Side-chain replacements in an antibody Fv modeled against a Bacteroidota HMA domain

A tryptophan on a strand, lying near a helix that carries leucine, proline and lysine, is the most distinctive residue of this site on an HMA domain-containing protein from Bacteroidota. The binder was an antibody Fv of 231 residues, numbered sequentially along each chain. All structures were computer models, and every binding outcome is a prediction drawn from them, not a measurement.

Target sequence: MNTLKFKSNINCTGCLSKVTPVMNDEKAIQQWDVNLEHDDRTLTVETNDLSAEEVQKIVGKVGFKAQLIED

Starting design: VH: EVQLVESGAEVVKPGASVKMSCKASGYTYVTSDSHWIKQTPGQGLEWIGAINFNNGRTSYTQKFKVKATLTSDKSSSTAYMQLSSLTSEDSAVYFCARFVFINQTIKLYWGQGTSVTVSS VL: DIVMTQSPASLTVSLGQRATISCRASKSLSGNLVNDLHWYQQRPGQPPKLLIYLGKYLASGVPARFNGSGSGTDFTLNIHPVEEEDAATYYCQHFSDDPQTFGSGTKLEIK

This is the structural model for those sequences.
Amino acid sequence: MNTLKFKSNINCTGCLSKVTPVMNDEKAIQQWDVNLEHDDRTLTVETNDLSAEEVQKIVGKVGFKAQLIED
Amino acid sequence: EVQLVESGAEVVKPGASVKMSCKASGYTYVTSDSHWIKQTPGQGLEWIGAINFNNGRTSYTQKFKVKATLTSDKSSSTAYMQLSSLTSEDSAVYFCARFVFINQTIKLYWGQGTSVTVSS
Amino acid sequence: DIVMTQSPASLTVSLGQRATISCRASKSLSGNLVNDLHWYQQRPGQPPKLLIYLGKYLASGVPARFNGSGSGTDFTLNIHPVEEEDAATYYCQHFSDDPQTFGSGTKLEIK
């Protein structure tokens, strides 16, 4: 189980309404969340199989961007 | 459970202003957009505008741009709408609404409505 | 401004039958994999309630007899089987850009 964290431009609950179906439809995502109260709008994704680039592509399908936060 | 509680009914004279509030009770995400919708008796719904709690950005339907002013207080999770220069055409029920993200689920909450009556 | 044209204005349906409500936008609401459209139910004396979001997804607690479909400019809300509690006014709303306008509403009556 890998935890990937991203800075995102998902900055409102209306934005979340578009992201929610594509994230929930992705079976390789075990859990995800967006912290709208953090300045980074941190997107957290728990997955066994997805790379950061694949997560970025998923949110890109609905017009949003995510930048991987490196340790 | 989240509830949106709007301020009470207003009876006012033409030319006055009124400021109504919409407060989330219970636990809520203070970063949600707050939307405002007008409904006159026997008529449909008119979108007035919205305000983002995070950055204070507003957007309005053109006919309400002068009529309505949206503000918010993030610390109290309260959105406000002021209506100015009231006429009888402003008599309506005014709803607030917010989308909330909880446990990977989108929920929409509506307030009970604030009735505004403009009478001479 | 995107104009939302909703039809019919009123509809009377027998208990257990199908109700079909149409919503047409003056501009495509289809985006990247989703449609920028919601459906609402408003019972008399109550605030509106979200039924369908993004054109097809059921809101929390909404029974499966409600179905949203369509794309582009043409969208449909189906209710089957219709139950007595479905007597209400139904609205579509787009949110593709601002202002996020509503359709004029469809009053559903059960006979």
């Amino acid at each position: 189980m890998n935890t990937l964290k991203f800075k995102s431009n998902i900055n409102c609950t209306g934005c979340l309404s578009k992201v929610t179906p594509v994230m929930n439809d992705e079976k390789a995502i075990q859990q995800w969340d967006v912290n709208l109260e953090h300045d980074d709008r941190t997107l957290t994704v728990e997955t066994n199989d997805l790379s950061a680039e694949e997560v970025q592509k998923i949110v890109g399908k609905v017009g949003f961007k995510a930048q991987l936060i490196e340790d | 459970e989240v509830q949106l509680v709007e301020s009470g009914a207003e009876v006012v004279k033409p030319g006055a202003s009124v400021k109504m509030s919409c407060k989330a009770s219970g636990y809520t995400y203070v970063t949600s957009d707050s939307h405002w919708i007008k409904q006159t008796p026997g008529q449909g719904l008119e979108w007035i505008g919205a305000i983002n709690f995070n950055n204070g950005r507003t957007s309005y339907t053109q006919k309400f741009k002068v009529k309505a002013t949206l503000t918010s207080d993030k610390s109290s999770s309260t959105a406000y709408m002021q209506l100015s220069s009231l006429t009888s055409e402003d008599s309506a029920v005014y709803f607030c609404a917010r989308f909330v993200f909880i446990n990977q689920t989108i929920k929409l909450y509506w307030g009970q409505g604030t009735s505004v009556t403009v009478s001479s | 401004d995107i104009v939302m044209t909703q039809s019919p204005a009123s509809l009377t349906v027998s208990l257990g039958q199908r109700a079909t409500i149409s919503c047409r936008a003056s501009k495509s609401l289809s985006g990247n994999l989703v449609n920028d459209l919601h459906w609402y139910q408003q019972r008399p004396g109550q605030p509106p309630k979200l039924l369908i979001y993004l054109g097809k997804y059921l809101a929390s607690g909404v029974p499966a007899r409600f179905n949203g479909s369509g794309s582009g400019t043409d969208f449909t809300l189906n209710i089957h089987p219709v139950e007595e509690e479905d007597a209400a006014t139904y609205y579509c709303q787009h949110f593709s850009d601002d202002p996020q306008t509503f359709g004029s509403g469809t009053k559903l009556e059960i006979k």

In the starting model, heavy-chain F101, Q104 and I106 of CDR-H3 covered target L16, S17, T20 and W32, while the light chain met target K18, P21, K61 and V62. Each trial altered the current lead, initially this design, and was compared with it.

Trial 1 introduced heavy-chain Q104M in CDR-H3, which ranked higher and became the current lead. Methionine kept the backbone hydrogen bond to target N24 and the packing on W32, and added packing on Q31. A flexible nonpolar side chain probably suits this strand surface better than an amide. Elsewhere, heavy-chain K74 gained a salt bridge to target E37, and heavy-chain I106 lost touch with target T20.

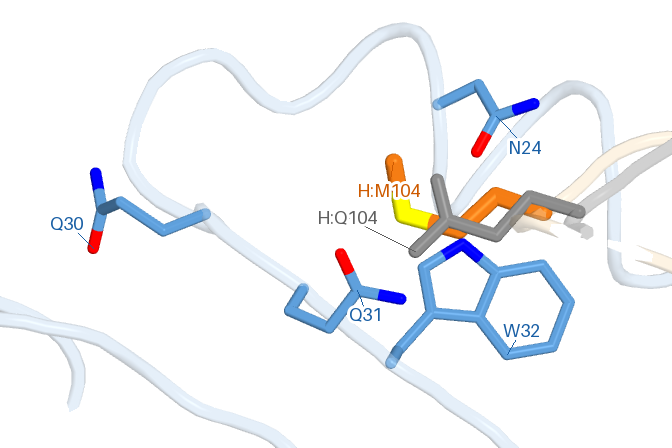
Heavy-chain Q104M beside target N24, Q31 and W32, with the old side chain in gray, the new one in orange and target residues in blue. Throughout, dashed lines are the polar contacts of just the one model drawn; some don't hold up in repeat predictions, and the text doesn't count them.

In trial 2, heavy-chain N54V in CDR-H2 left the ranking about the same and was not kept. Valine still lay against target E37 but could not form the asparagine's hydrogen bond to the backbone of target L36. That bond apparently contributed little in this pose.

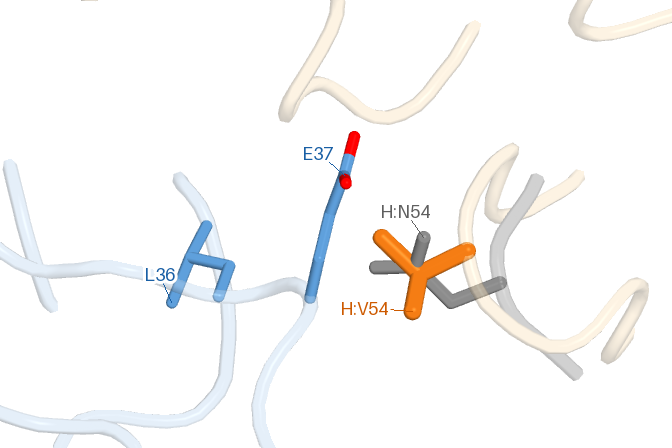
Heavy-chain N54V beside target L36 and E37.

Trial 3 combined heavy-chain V30I + M104V with light-chain L33R and ranked far lower. The complex could not be modeled with confidence. Valine may have been too short to span target Q31 and W32, and the CDR-L1 arginine put a positive charge where leucine had rested on target K61 and V62. The CDR-H1 valine had only grazed target E37. The separate effects were unresolved.

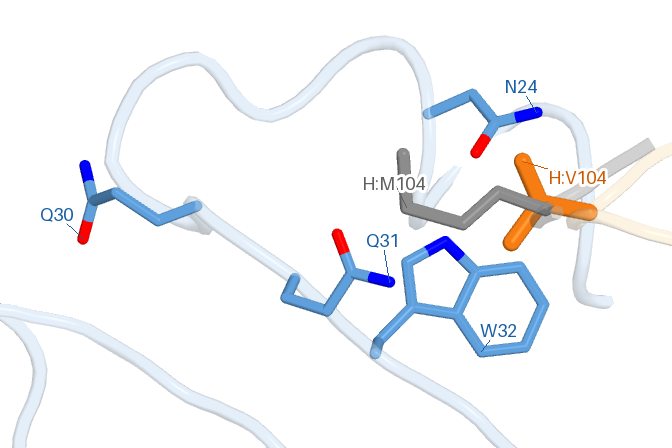
Heavy-chain M104V beside target N24, Q31 and W32.

Heavy-chain T31K + N52D with light-chain D36L, in trial 4, ranked far higher and became the current lead. The pose shifted, and two residues that had lacked steady contacts joined the interface. In CDR-H1, the lysine lay along target L16 and L36, formed a salt bridge with target D33 and hydrogen-bonded to the backbone of target V34. In CDR-H2, the aspartate packed on target C12 and bonded to both the backbone and side chain of T13. Heavy-chain S32, D33 and N54 also engaged target T13, while the CDR-L1 replacement gave up a salt bridge to target K18. The new polar network plausibly outweighed that loss, although no replacement was tested alone.

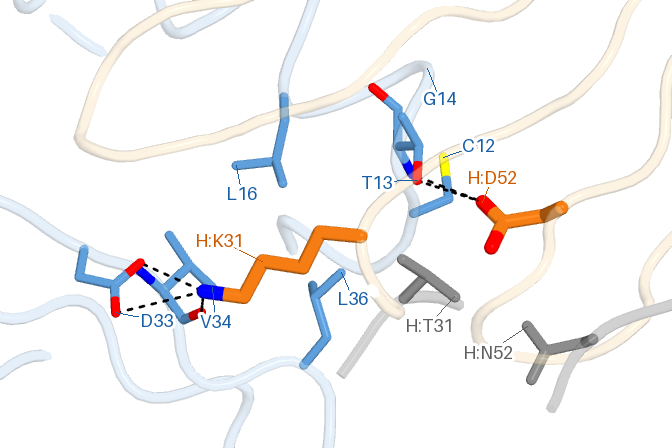
Heavy-chain T31K + N52D among target C12, T13, L16, D33, V34 and L36.

Trial 5 tested heavy-chain F101N alone, and the design ranked far lower, with no reliable placement on the target. The CDR-H3 phenylalanine had packed against target L16 and W32. A small polar amide presumably could not stand in for a ring on that hydrophobic surface.

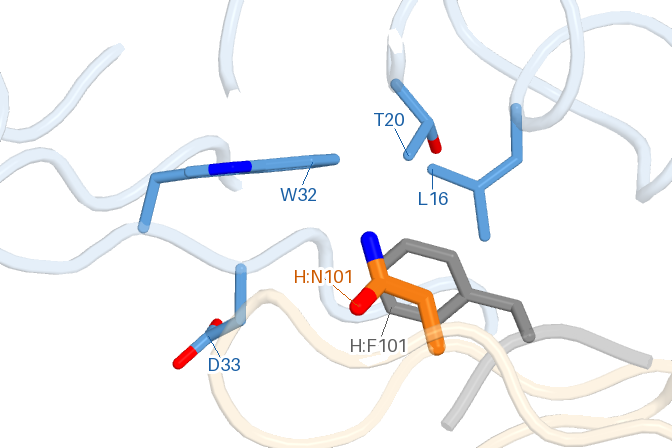
Heavy-chain F101N near target L16, T20 and W32.

Trial 6, heavy-chain K31V + F99G + M104Q with light-chain N35D, also ranked far lower. In a shifted pose, valine packed on target C12, T13 and L16 but lacked the lysine's bonds to target D33 and V34. The CDR-H3 glycine made a backbone hydrogen bond to target T13 and the glutamine bonded to target Q31, while light-chain position 35 stayed out of contact. These gains apparently did not offset losing the lysine and methionine.

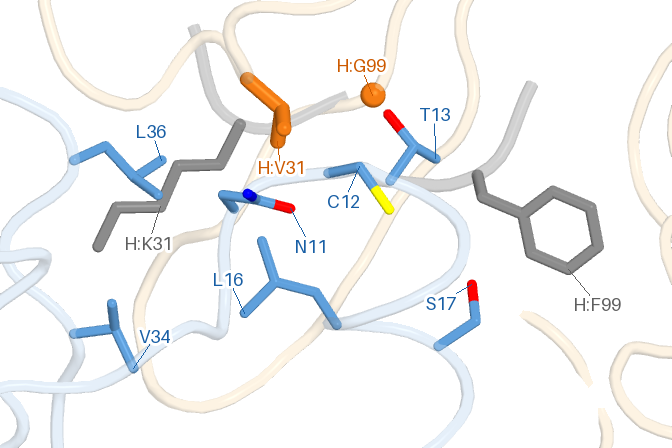
Heavy-chain K31V + F99G near target C12, T13, L16 and V34.

For trial 7, heavy-chain V30I + F101L was joined by light-chain L36P, and the ranking was far lower. Leucine at heavy-chain 101 touched target L16 and T20 but no longer W32, and heavy-chain I106 lost target L16. The isoleucine at position 30 reached target E37, and the proline only brushed target K18. Together with trial 5, this suggested a need for a large ring at 101, though proline may also have strained CDR-L1.

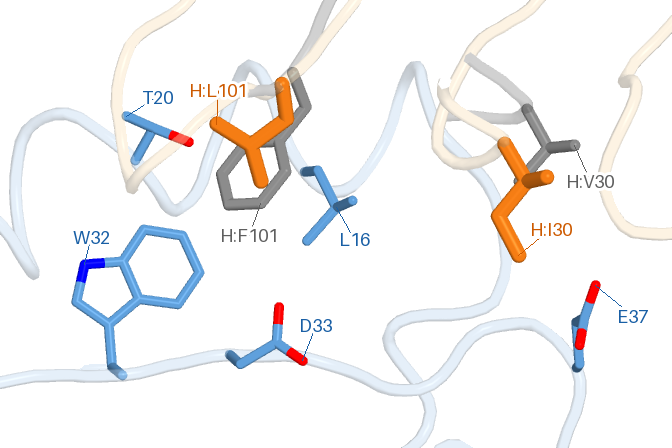
Heavy-chain F101L + V30I with target L16, T20, W32 and E37.

Trial 8 made heavy-chain D33P + N54V + R57G and light-chain S96I. It ranked far lower and yielded no dependable pose. Heavy-chain D33 had packed on target T13, and heavy-chain N54 had hydrogen-bonded to it, whereas the other two residues were peripheral. N54V had been neutral in the earlier pose, so disturbance of CDR-H1 by proline, or the added glycine in CDR-H2, may have mattered more.

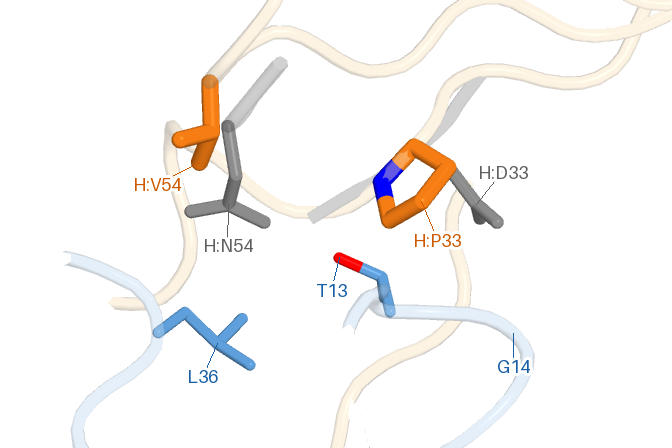
Heavy-chain N54V + D33P near target T13, G14 and L36, with the variant laid onto the earlier design's pose.

In trial 9, heavy-chain D52L + N55K with light-chain Y53M + F95Y ranked far lower. Leucine lost the aspartate's hold on target C12 and T13, and heavy-chain S32 and N54 also lost their bonds to target T13. New contacts did appear: the lysine paired with target D39, the framework methionine packed on target P21, and the CDR-L3 tyrosine made a backbone hydrogen bond with target K18. The network around target T13 was probably worth more than these additions.

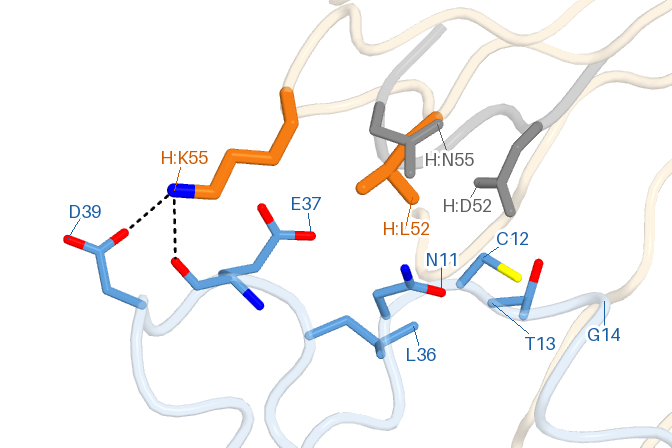
Heavy-chain D52L + N55K near target N11, C12, T13 and D39.

Light-chain N32E + Y53V + Y57H, in trial 10, made no appreciable difference to the ranking and was not carried forward. The CDR-L1 glutamate only skirted target K57 and K61, forming no salt bridge. The other two positions had little or no contact before or after, consistent with a tolerant edge of the interface.

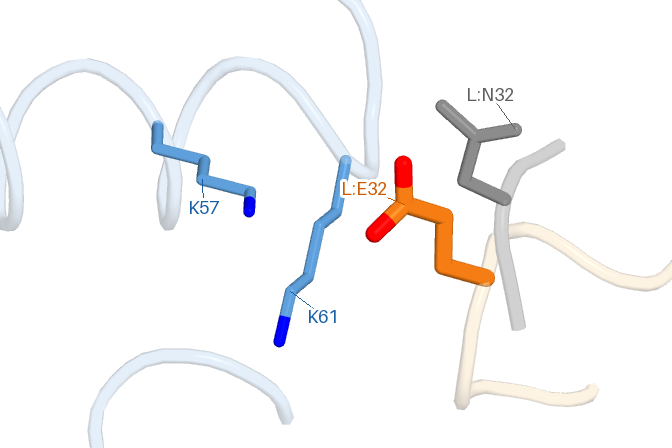
Light-chain N32E near target K57 and K61.

Trial 11 applied heavy-chain D33L + F99S + I106N and ranked far lower. Its binding geometry remained uncertain. The CDR-H3 isoleucine had covered target L16, S17 and T20, a helical surface that asparagine would probably fit poorly. The residues at heavy-chain 33 and 99, both beside target T13, changed too, so the cause was not isolated.

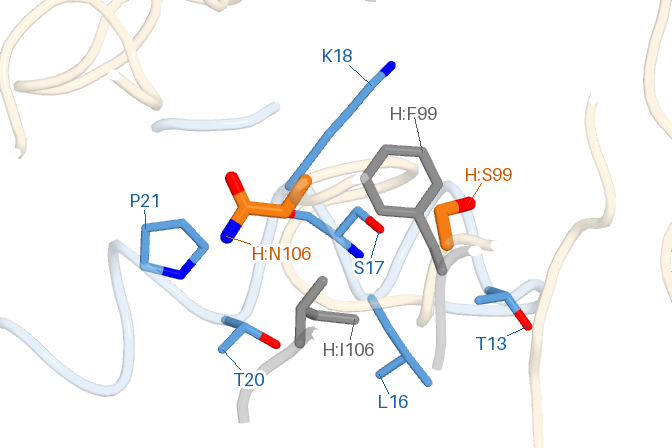
Heavy-chain I106N + F99S near target T13, L16, S17 and T20, with the variant superimposed on the earlier design's pose.

A far lower ranking likewise followed heavy-chain D33Y + N54T + N103D + I106S in trial 12, again without a trustworthy model of the complex. Serine removed nonpolar bulk from the target helix, and tyrosine may have crowded target T13, to which heavy-chain N54 had bonded. Heavy-chain N103 had scarcely met target Q31. Positions 33 and 106 had again changed together, leaving their shares unknown.

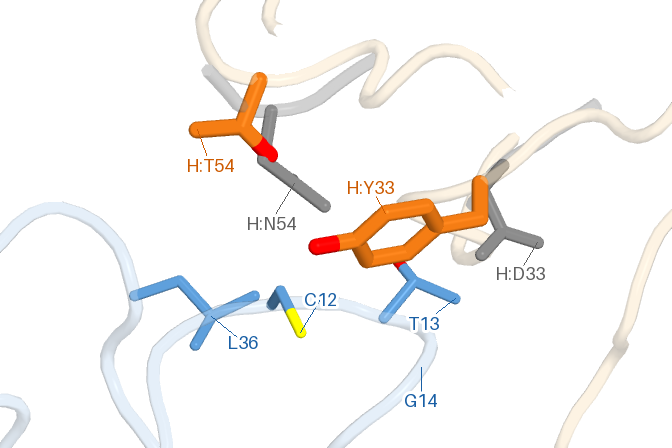
Heavy-chain D33Y + N54T near target C12, T13 and L36, with the variant placed in the earlier design's pose.

Trial 13, light-chain L36W, ranked about level with the current lead, which stayed in place. The larger ring packed on target K18 and V62, but light-chain F95 lost its contact with target K18. One contact seems to have been traded for another.

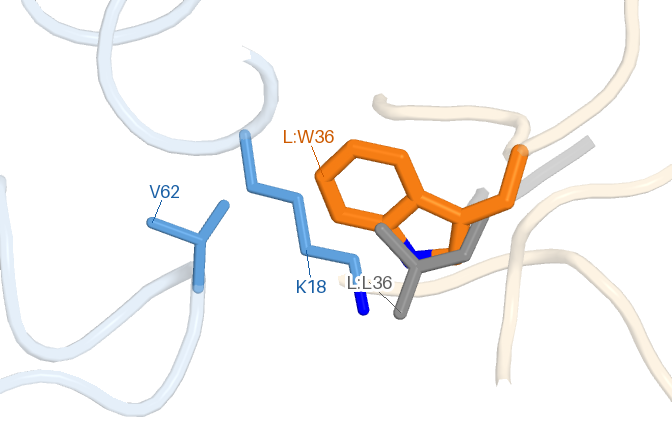
Light-chain L36W beside target K18 and V62.

In trial 14, heavy-chain M104Q with light-chain G31E + K56S ranked lower. Glutamine retained the contacts with target N24, Q31 and W32 and even added a hydrogen bond to the W32 backbone. The glutamate hardly reached target K61 or V62, and the serine made no steady contact. The contacts did not explain the decline, but it agreed with the preference for methionine in trial 1.

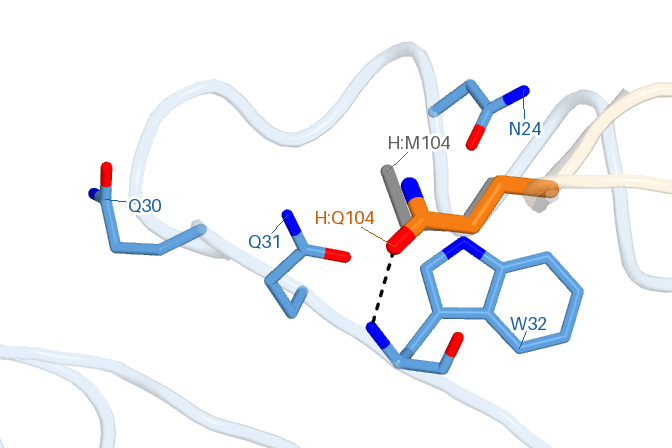
Heavy-chain M104Q beside target N24, Q31 and W32.

Trial 15 paired heavy-chain D33Q + N103Y with light-chain N32D and ranked far lower. Glutamine packed on target T13 as aspartate had, tyrosine remained marginal at target Q31, and the light-chain aspartate gained packing on target K61. Nothing in these contacts accounted for so large a drop.

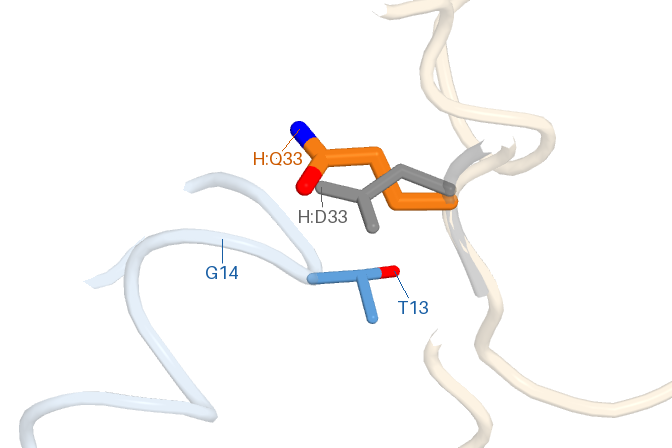
Heavy-chain D33Q beside target T13 and G14.

Heavy-chain R57K + F99L with light-chain G31L + N32Y ranked higher in trial 16 and became the current lead. In CDR-L1, two residues that had only grazed target K61 gave way to a leucine packed on target V62 and a tyrosine that both lay against K61 and hydrogen-bonded to it. Tyrosine can cover a lysine's hydrocarbon stem while offering a polar group. Heavy-chain L99 packed on target T13, the new lysine made no steady contact, and heavy-chain N54 moved its bond from target T13 to the target L36 backbone. Fuller packing probably helped, but the credit could not be divided.

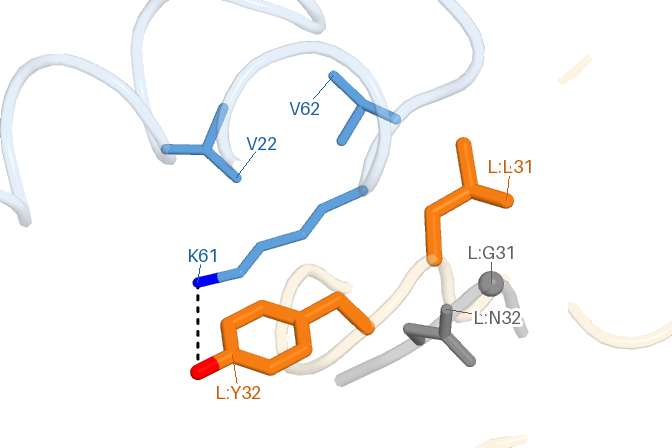
Light-chain N32Y + G31L beside target V22, K61 and V62.

Trial 17 comprised heavy-chain D33A + K57R + M104Q and light-chain L31E, and it ranked far lower. Alanine largely withdrew from target T13, glutamine lost the packing on target Q31, and arginine touched target N11 but came near the like charge of target R41. The glutamate kept contact with target V62, a nonpolar partner ill suited to it. Any of these changes could have contributed.

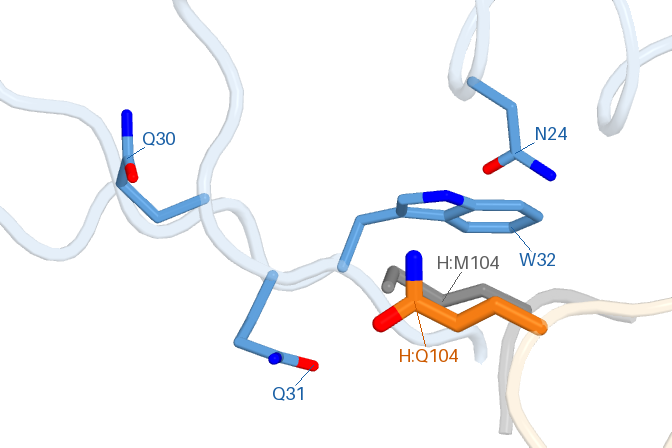
Heavy-chain M104Q near target N24, Q31 and W32.

In trial 18, heavy-chain S32D + D52N with light-chain L36K ranked far lower. Asparagine still packed on target C12 and bonded to the T13 side chain, but lost the bond to its backbone. Heavy-chain position 32 kept its backbone bond to target T13, and heavy-chain D33 gained bonds there. The light-chain lysine lay against target K18, bringing like charges together. That repulsion and the loss of the carboxylate at 52 were both plausible causes.

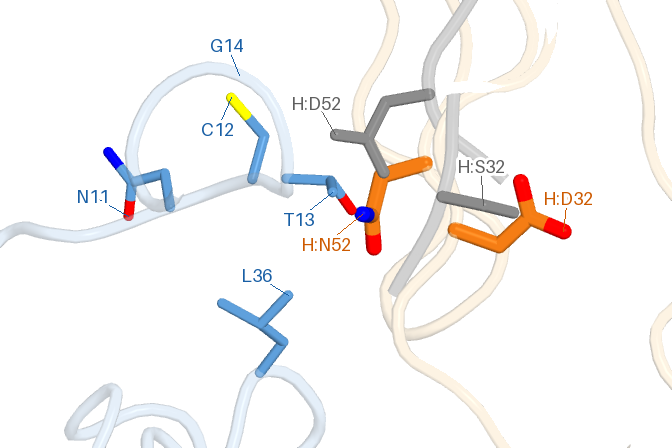
Heavy-chain D52N + S32D near target C12, T13 and G14.

The best design overall was that of trial 16, which ranked far higher than the start and had a confidently predicted interface. It carried heavy-chain T31K + N52D + R57K + F99L + Q104M and light-chain G31L + N32Y + D36L.

Final design: VH: EVQLVESGAEVVKPGASVKMSCKASGYTYVKSDSHWIKQTPGQGLEWIGAIDFNNGKTSYTQKFKVKATLTSDKSSSTAYMQLSSLTSEDSAVYFCARLVFINMTIKLYWGQGTSVTVSS VL: DIVMTQSPASLTVSLGQRATISCRASKSLSLYLVNLLHWYQQRPGQPPKLLIYLGKYLASGVPARFNGSGSGTDFTLNIHPVEEEDAATYYCQHFSDDPQTFGSGTKLEIK

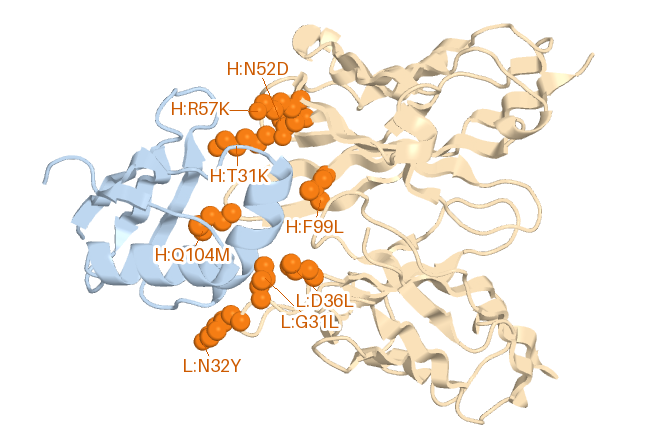
The whole final complex, with the target in pale blue, the binder in pale orange and side chains that differ from the start as orange spheres.

The predictions favored nonpolar coverage of the target's helix and neighboring strand: heavy-chain F101 on target L16 and W32, heavy-chain M104 on target Q31 and W32, and heavy-chain I106 on target L16, S17 and T20. They also favored a polar anchor, with heavy-chain K31 reaching target D33 and V34, and heavy-chain D52 bonding to target T13 beside heavy-chain S32 and D33. On the light chain, leucine at 31 and tyrosine at 32 suited target V62 and K61, and leucine or tryptophan at 36 was accepted near target K18.

The models argued against smaller or polar side chains at heavy-chain 101, 104 and 106, against replacing heavy-chain K31, D33 or D52, and against positive charge facing target K18, K61 or R41. Only the preferences at 101 and 104 rested on single replacements, and the others were inferred from combinations. Added hydrogen bonds or salt bridges did not rescue predicted binding when the central packing or the anchor at target T13 was disturbed.